# Single-residue changes in a minibinder against an SCP2 domain-containing protein

The target was an SCP2 domain-containing protein from the TACK group.

Target sequence: MDQPFSNHVSGRYIFGSREWVQAFVDILNSDKEYESAARGWEDPIILAITSLPPPVKEHFKTEQVAVWLDLYHGKCRGFEILSKADEKEAPIVIMGSYDVMKKVALGRLSPTVAVMTGQLKVKGNVAKLLSNAAASSAFVNAIKKVPTEFLA

Starting binder sequence: SGFTEKVKNKLMELVLEAINFVYKNRDDGAHNSKEFRKLAERTVKFAEKYSEKAAKIVKEIVKVLKKKGFNEKKLEKLVELIKKLLKVMN

Predicted structure:
Amino acid sequence: MDQPFSNHVSGRYIFGSREWVQAFVDILNSDKEYESAARGWEDPIILAITSLPPPVKEHFKTEQVAVWLDLYHGKCRGFEILSKADEKEAPIVIMGSYDVMKKVALGRLSPTVAVMTGQLKVKGNVAKLLSNAAASSAFVNAIKKVPTEFLA
Amino acid sequence: SGFTEKVKNKLMELVLEAINFVYKNRDDGAHNSKEFRKLAERTVKFAEKYSEKAAKIVKEIVKVLKKKGFNEKKLEKLVELIKKLLKVMN
């Protein structure tokens, strides 16, 4: 039984929660722009949020929020919530502070600019990631469609 | 072209290292620092090994980074040049 004021109160999902990721994946898997732009992409990715502000840290009871996404030919086939980015292997791991990730999710900071300036750290094939900027843009556009509540 | 996936990734890492250094240290004269000049020289030399076209674009990136300041116009120009570099390496 869900508790009142869970991770999806009033149809909004708390950024970084399992429910948020599920809502995002559902939106991404019906997004025609992403499907087209990411048709050739076969690599799973890990996204990790670090430097959590106090209210976010208190809510999740953790120092980091991370997710493994099985991105495959313009779809996400599944996901796994991780306690830390290094709990699972992926060919590309993208890490950033909560403040940076929030700015990217709101469309206030380009993912390309964030990688270029070191605000997002990438482990793996950064040239491949940057060569697929249209897919990254569509991915962020899908994020912007998620009804989102930011705890900080 | 003469670019394997490993070479493409290495060149992009070098370019990003130079950009990140200038960005992070922008208030400390990084654009005119000894360390930036070493990063820039290493990056240009790596590109010249594989492609004159790529090296020309890397030199344009270095020229933009040598200008004082790090504003939105510089960021937009660097994004444009990175896209050109990636296209040349394909």
């Amino acid at each position: 039984m869900d508790q009142p004021f869970s991770n999806h109160v009033s149809g909004r999902y708390i950024f970084g929660s399992r429910e948020w990721v599920q809502a995002f994946v559902d939106i991404l898997n019906s997004d025609k722009e992403y499907e087209s732009a990411a048709r050739g992409w076969e690599d799973p990715i890990i996204l990790a949020i670090t430097s959590l502000p106090p209210p976010v840290k208190e809510h999740f009871k953790t120092e980091q929020v991370a997710v493994w996404l099985d991105l495959y030919h313009g779809k996400c086939r599944g996901f796994e919530i991780l306690s830390k980015a290094d709990e699972k292997e992926a060919p590309i791991v993208i890490m950033g502070s909560y403040d940076v990730m929030k700015k990217v999710a709101l469309g206030r900071l380009s993912p390309t600019v964030a990688v270029m300036t070191g605000q997002l750290k990438v482990k793996g094939n950064v040239a491949k990631l940057l060569s697929n900027a249209a897919a990254s843009s569509a991915f962020v556009n899908a994020i912007k469609k998620v009804p989102t509540e930011f705890l900080a | 072209s003469g670019f394997t996936e490993k070479v493409k990734n290495k060149l992009m890492e070098l370019v990003l290292e130079a950009i990140n250094f200038v960005y992070k240290n922008r208030d400390d004269g990084a654009h005119n620092s000894k360390e930036f000049r070493k990063l820039a020289e290493r990056t240009v030399k790596f590109a010249e090994k594989y492609s004159e076209k790529a090296a020309k674009i890397v030199k344009e990136i270095v020229k933009v980074l040598k200008k004082k300041g790090f504003n939105e116009k510089k960021l937009e120009k660097l994004v444009e040049l990175i896209k050109k570099l990636l296209k040349v390496m394909n």

All structures and binding effects described here were predicted by computation, and none was measured.

## 1. N20D

N20D in the binder greatly weakened predicted binding to the target. In the starting design, N20 on helix 1 rested against target T117, whereas the mutant could not be placed on the target with confidence. Aspartate is about the size of asparagine but carries a negative charge, so the likely cost was holding a charge partly out of water with nothing to compensate it. The starting design remained the current lead.

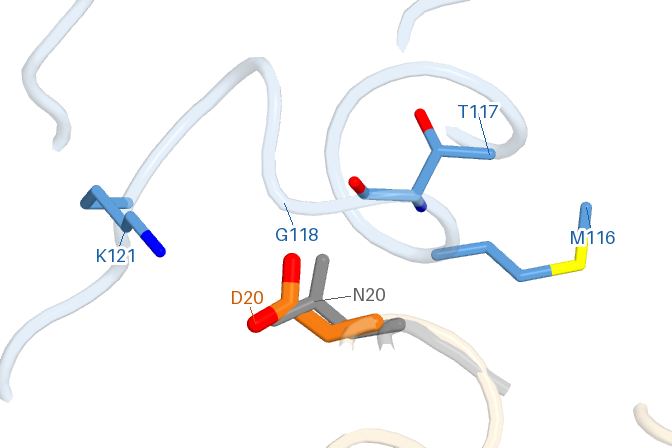
N20D beside target M116, T117, G118 and K121, with the old side chain in gray, the new one in orange and target residues in blue. Only one of the repeated predictions is pictured each time, with dashes for its possible hydrogen bonds; the text counts only contacts that most of the models share.

## 2. N9L

With N9L in place, the binder was predicted to hold the target more loosely. N9, on helix 1, had lain against target N125 and hydrogen-bonded to the backbone of target V126 and A127. Leucine kept the N125 contact but had no polar group to make those bonds, and binder M12 also lost contact with target V126. This stretch of backbone appeared to need a hydrogen-bonding partner, and N9 was retained.

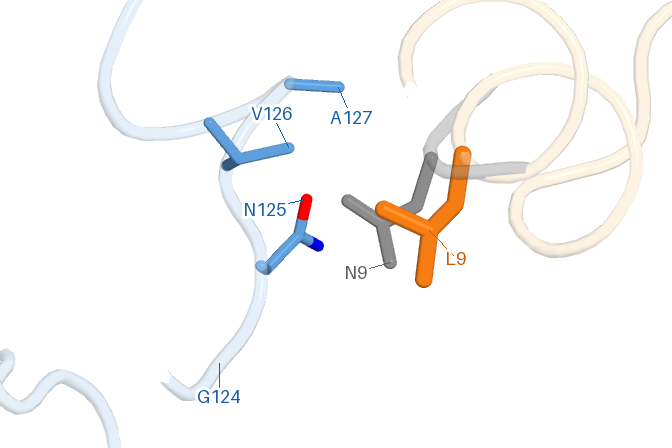
N9L with target G124, N125, V126 and A127.

## 3. Y23F

When Y23F was tried, modelled binding held roughly steady. Tyrosine and phenylalanine at this helix 1 position both leaned on target T117, which suggested that the ring supplied the contact and the hydroxyl added little in this background. The change was not carried forward.

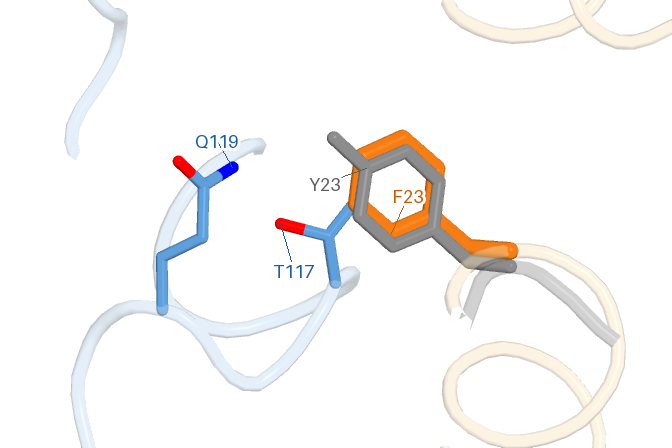
Y23F near target T117 and Q119.

## 4. I19V

I19V was essentially neutral for predicted binding. I19 on helix 1 touched target M116, and valine, one carbon smaller, still reached it. Either branched hydrophobic side chain seemed adequate for this contact, and the current lead kept isoleucine.

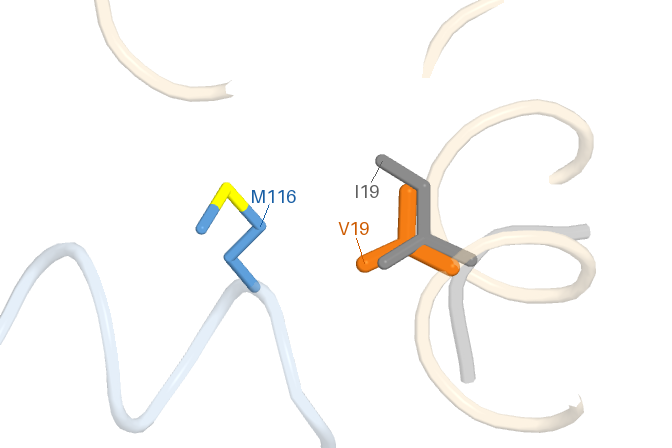
I19V next to target M116.

## 5. K83F

K83F strengthened predicted binding. The lysine, on helix 4, had made no consistent contact with the target, while phenylalanine settled against target T112 and A133. Both offer small nonpolar surfaces, and covering them with a ring probably extended the hydrophobic part of the interface. This mutant became the current lead.

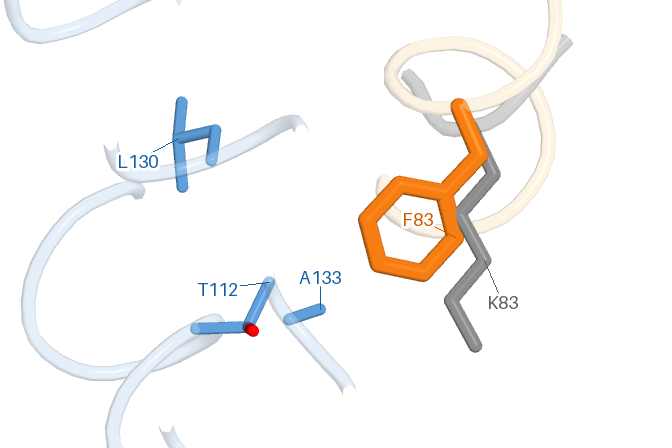
K83F with target T112, L130 and A133.

## 6. L16F

Once L16F was introduced, the binder was expected to bind less tightly than the current lead. L16 on helix 1 sat among target M116, V126 and L130, and phenylalanine kept all three contacts while adding target V115. However, binder N9 lost its hydrogen bond to the backbone of target A127, and binder M12 came away from target V126 and L130. The bulkier ring may have propped the helix away from the surface, costing its neighbours more than it gained. The change was discarded.

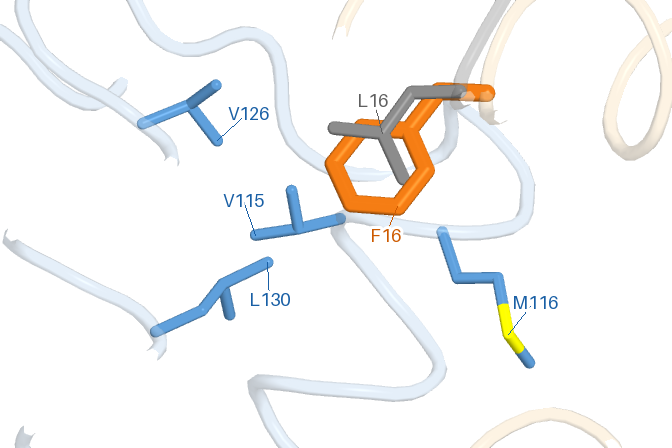
L16F among target V115, M116, V126 and L130.

## 7. K8F

On trying K8F, computed binding dropped sharply. K8 on helix 1 had only grazed target A127, and phenylalanine made fuller contact with it, so the contacts did not explain the loss. A charged side chain may simply have been better suited to the edge of the interface. The current lead kept its lysine.

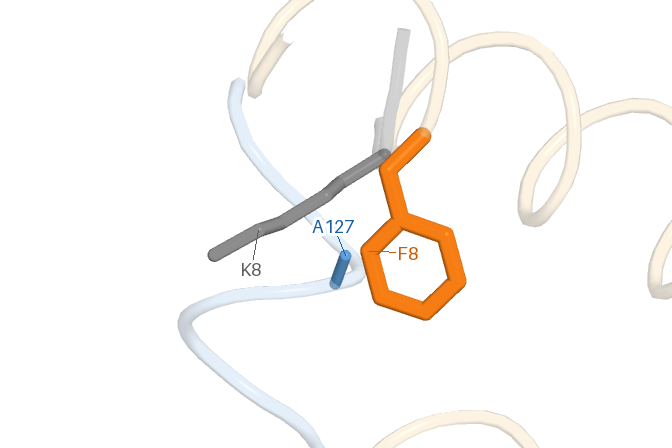
K8F beside target A127.

## 8. V79S

V79S amounted to a loss for predicted binding. V79 on helix 4 fitted against target T112 and M116, but the smaller, polar serine scarcely reached either. A new hydrogen bond appeared between binder N20 and the backbone of target G118, though it apparently could not make up for the missing nonpolar contact. Valine was retained.

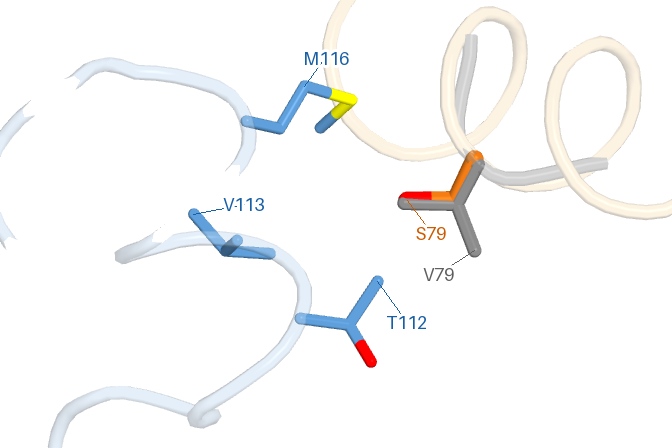
V79S with target T112, V113 and M116.

## 9. L86I

L86I severely weakened modelled binding. Leucine at this helix 4 position met target A127 and L130, whereas isoleucine kept L130 and exchanged A127 for target S131. The two side chains are equal in size, but isoleucine branches closer to the backbone and is less favorable in a helix. Shape therefore seemed to matter here, although so modest a shift in contacts did not fully account for so large a loss. The current lead was unchanged.

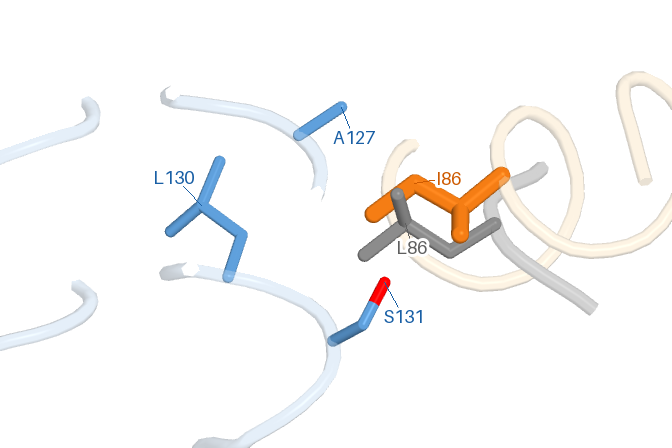
L86I near target A127, L130 and S131.

## 10. F70L

With F70L, the binder was predicted to grip the target more tightly. Position 70 lay in a binder loop, and neither side chain made lasting contact with the target. The contact gained was elsewhere, between binder Y23 and target Q119. The effect was presumably indirect, perhaps a small adjustment in how the binder's helices sat together. The mutant, carrying K83F and F70L, became the current lead.

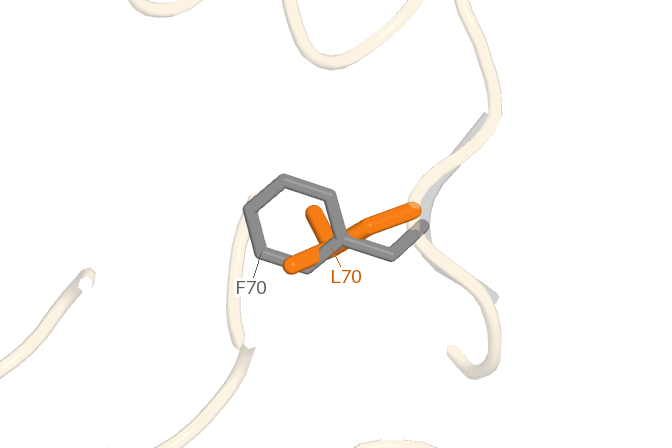
F70L in the binder, with no target residue near enough to be drawn.

## 11. E5D

When E5D was tested, modelled binding fell. In the current lead, E5 on helix 1 only brushed target N125, although it had hydrogen-bonded to that residue in the starting design. Aspartate, shorter by one methylene, made no regular contact with the target. So faint a contact was a weak explanation for the loss, and aspartate's poor tendency to form helices may have contributed. The change was not kept.

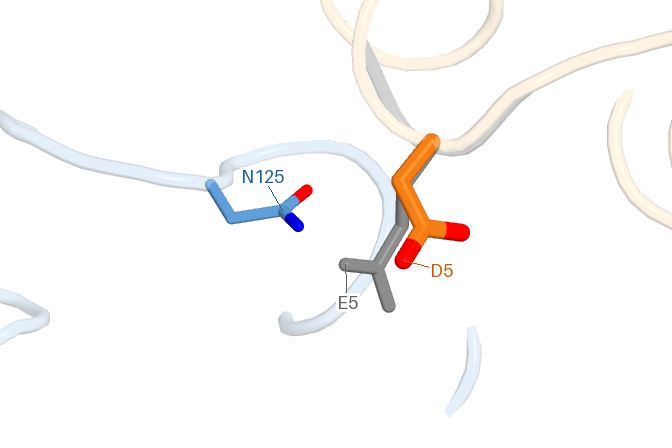
E5D beside target N125.

## 12. N20S

N20S was a gain for predicted binding. Serine lay against target T117 just as asparagine had, so the contacts gave no clear cause. Taken with the heavy loss from N20D, the result suggested that this helix 1 position suited a small, uncharged side chain, which might sit beside T117 with less crowding. N20S joined K83F and F70L in the current lead.

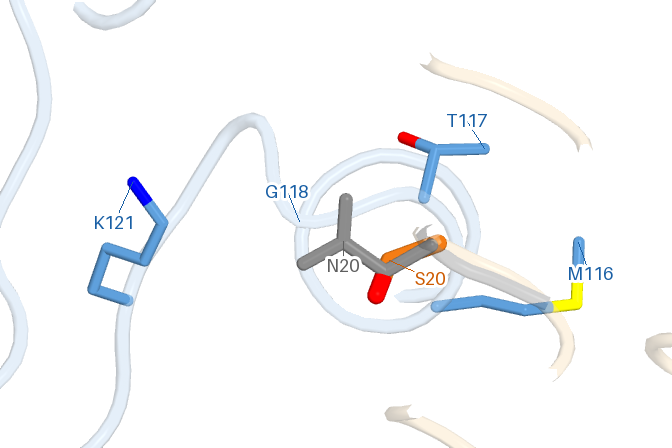
N20S with target M116, T117, G118 and K121.

## 13. L16M

L16M weakened computed binding. Methionine preserved leucine's contacts with target M116 and V126 and reached target V115, but it gave up target L130. Binder M12 again lost target V126 and L130, as it had with L16F. Both replacements thus gained V115 while disturbing a neighbour, implying that leucine's compact, branched shape let positions 12 and 16 share this hydrophobic patch. Leucine stayed.

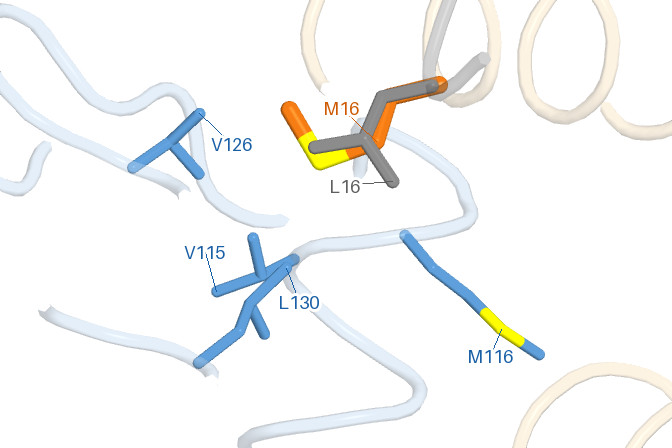
L16M among target V115, M116, V126 and L130.

## 14. E5A

With E5A, the binder was expected to bind about as before. E5 hydrogen-bonded to target N125 in the current lead, and alanine made no persistent target contact, so that bond appeared dispensable. This also made lost contact an unlikely cause of the E5D result. Alanine and glutamate both favor helices more than aspartate does, which would fit all three residues at this position. The current lead kept E5.

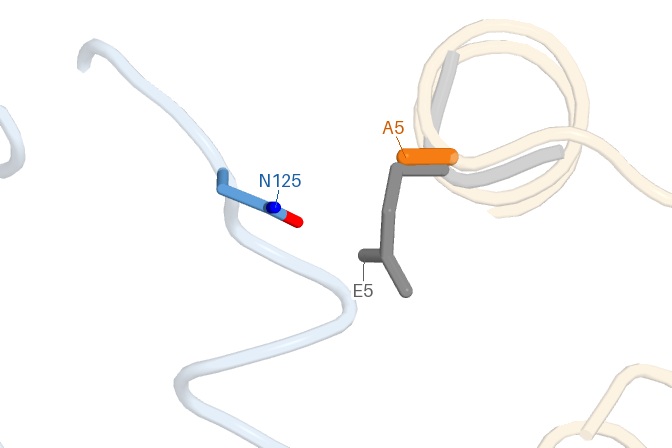
E5A next to target N125.

## 15. L86E

On trying L86E, predicted binding fell steeply. L86 had covered target A127 and L130, and no reliable bound arrangement emerged for the mutant. Glutamate would have brought a charge against two nonpolar side chains, a probable reason for the loss. Together with L86I, this pointed to a need for both hydrophobic character and the shape of leucine. The change was rejected.

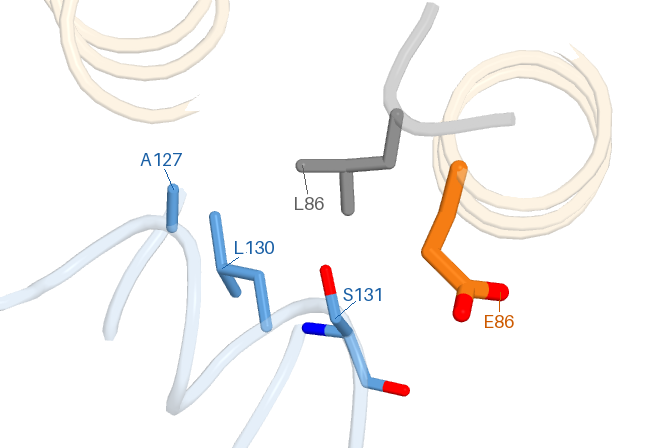
L86E near target A127, L130 and S131.

## 16. L75Y

L75Y was a loss for modelled binding. In the current lead, L75 on helix 4 touched target M116, and tyrosine kept that contact while adding target V113. At the same time, binder K24 came close to target K121, bringing two positive charges together. The larger ring may have shifted the binder enough for this repulsion to outweigh the added contact. Leucine was retained.

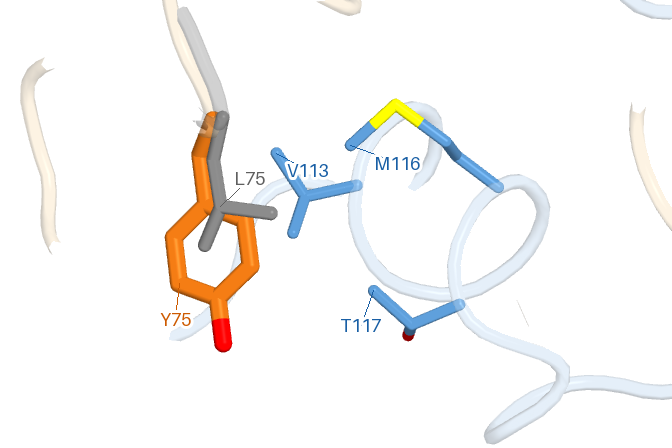
L75Y with target V113, M116 and T117.

## Final design

The best design combined F70L, K83F and N20S. It was predicted to bind far better than the starting design, and its interface was modelled with confidence.

Final binder sequence: SGFTEKVKNKLMELVLEAISFVYKNRDDGAHNSKEFRKLAERTVKFAEKYSEKAAKIVKEIVKVLKKKGLNEKKLEKLVELIFKLLKVMN

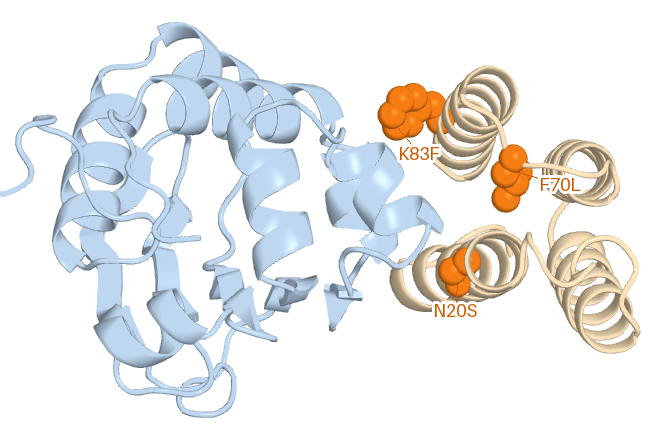
The final complex, with the target in pale blue, the binder in pale orange and the side chains that differ from the start as orange spheres.

## What the target wants from a binder

The predictions favored a closely fitted hydrophobic face, formed by binder helices 1 and 4, over target M116 and L130. Binder L16, I19, L75, L78, V79 and I82 surrounded M116, while binder M12, L16 and L86 covered the patch formed by target V126, A127 and L130. Leucine was preferred to the alternatives tried at binder positions 16, 75 and 86, and valine to serine at 79, whereas position 19 accepted isoleucine or valine. Phenylalanine at 83 usefully extended this face to target T112 and A133.

Around that core, the predictions favored asparagine at binder position 9, which in the final design hydrogen-bonded to the backbone of target G124, V126 and A127. Beside target T117 they favored a small, neutral serine at 20 and accepted either tyrosine or phenylalanine at 23. Position 5 tolerated glutamate or alanine, and leucine at loop position 70 helped without steady contact with the target.

The predictions argued most strongly against a negative charge at binder position 20 or 86, isoleucine at 86 and phenylalanine in place of K8. They also disfavored aspartate at 5 and removal of the polar group at 9. Reaching for an extra target residue from position 16 or 75 lowered predicted binding, apparently because it displaced neighbouring contacts or brought like charges together.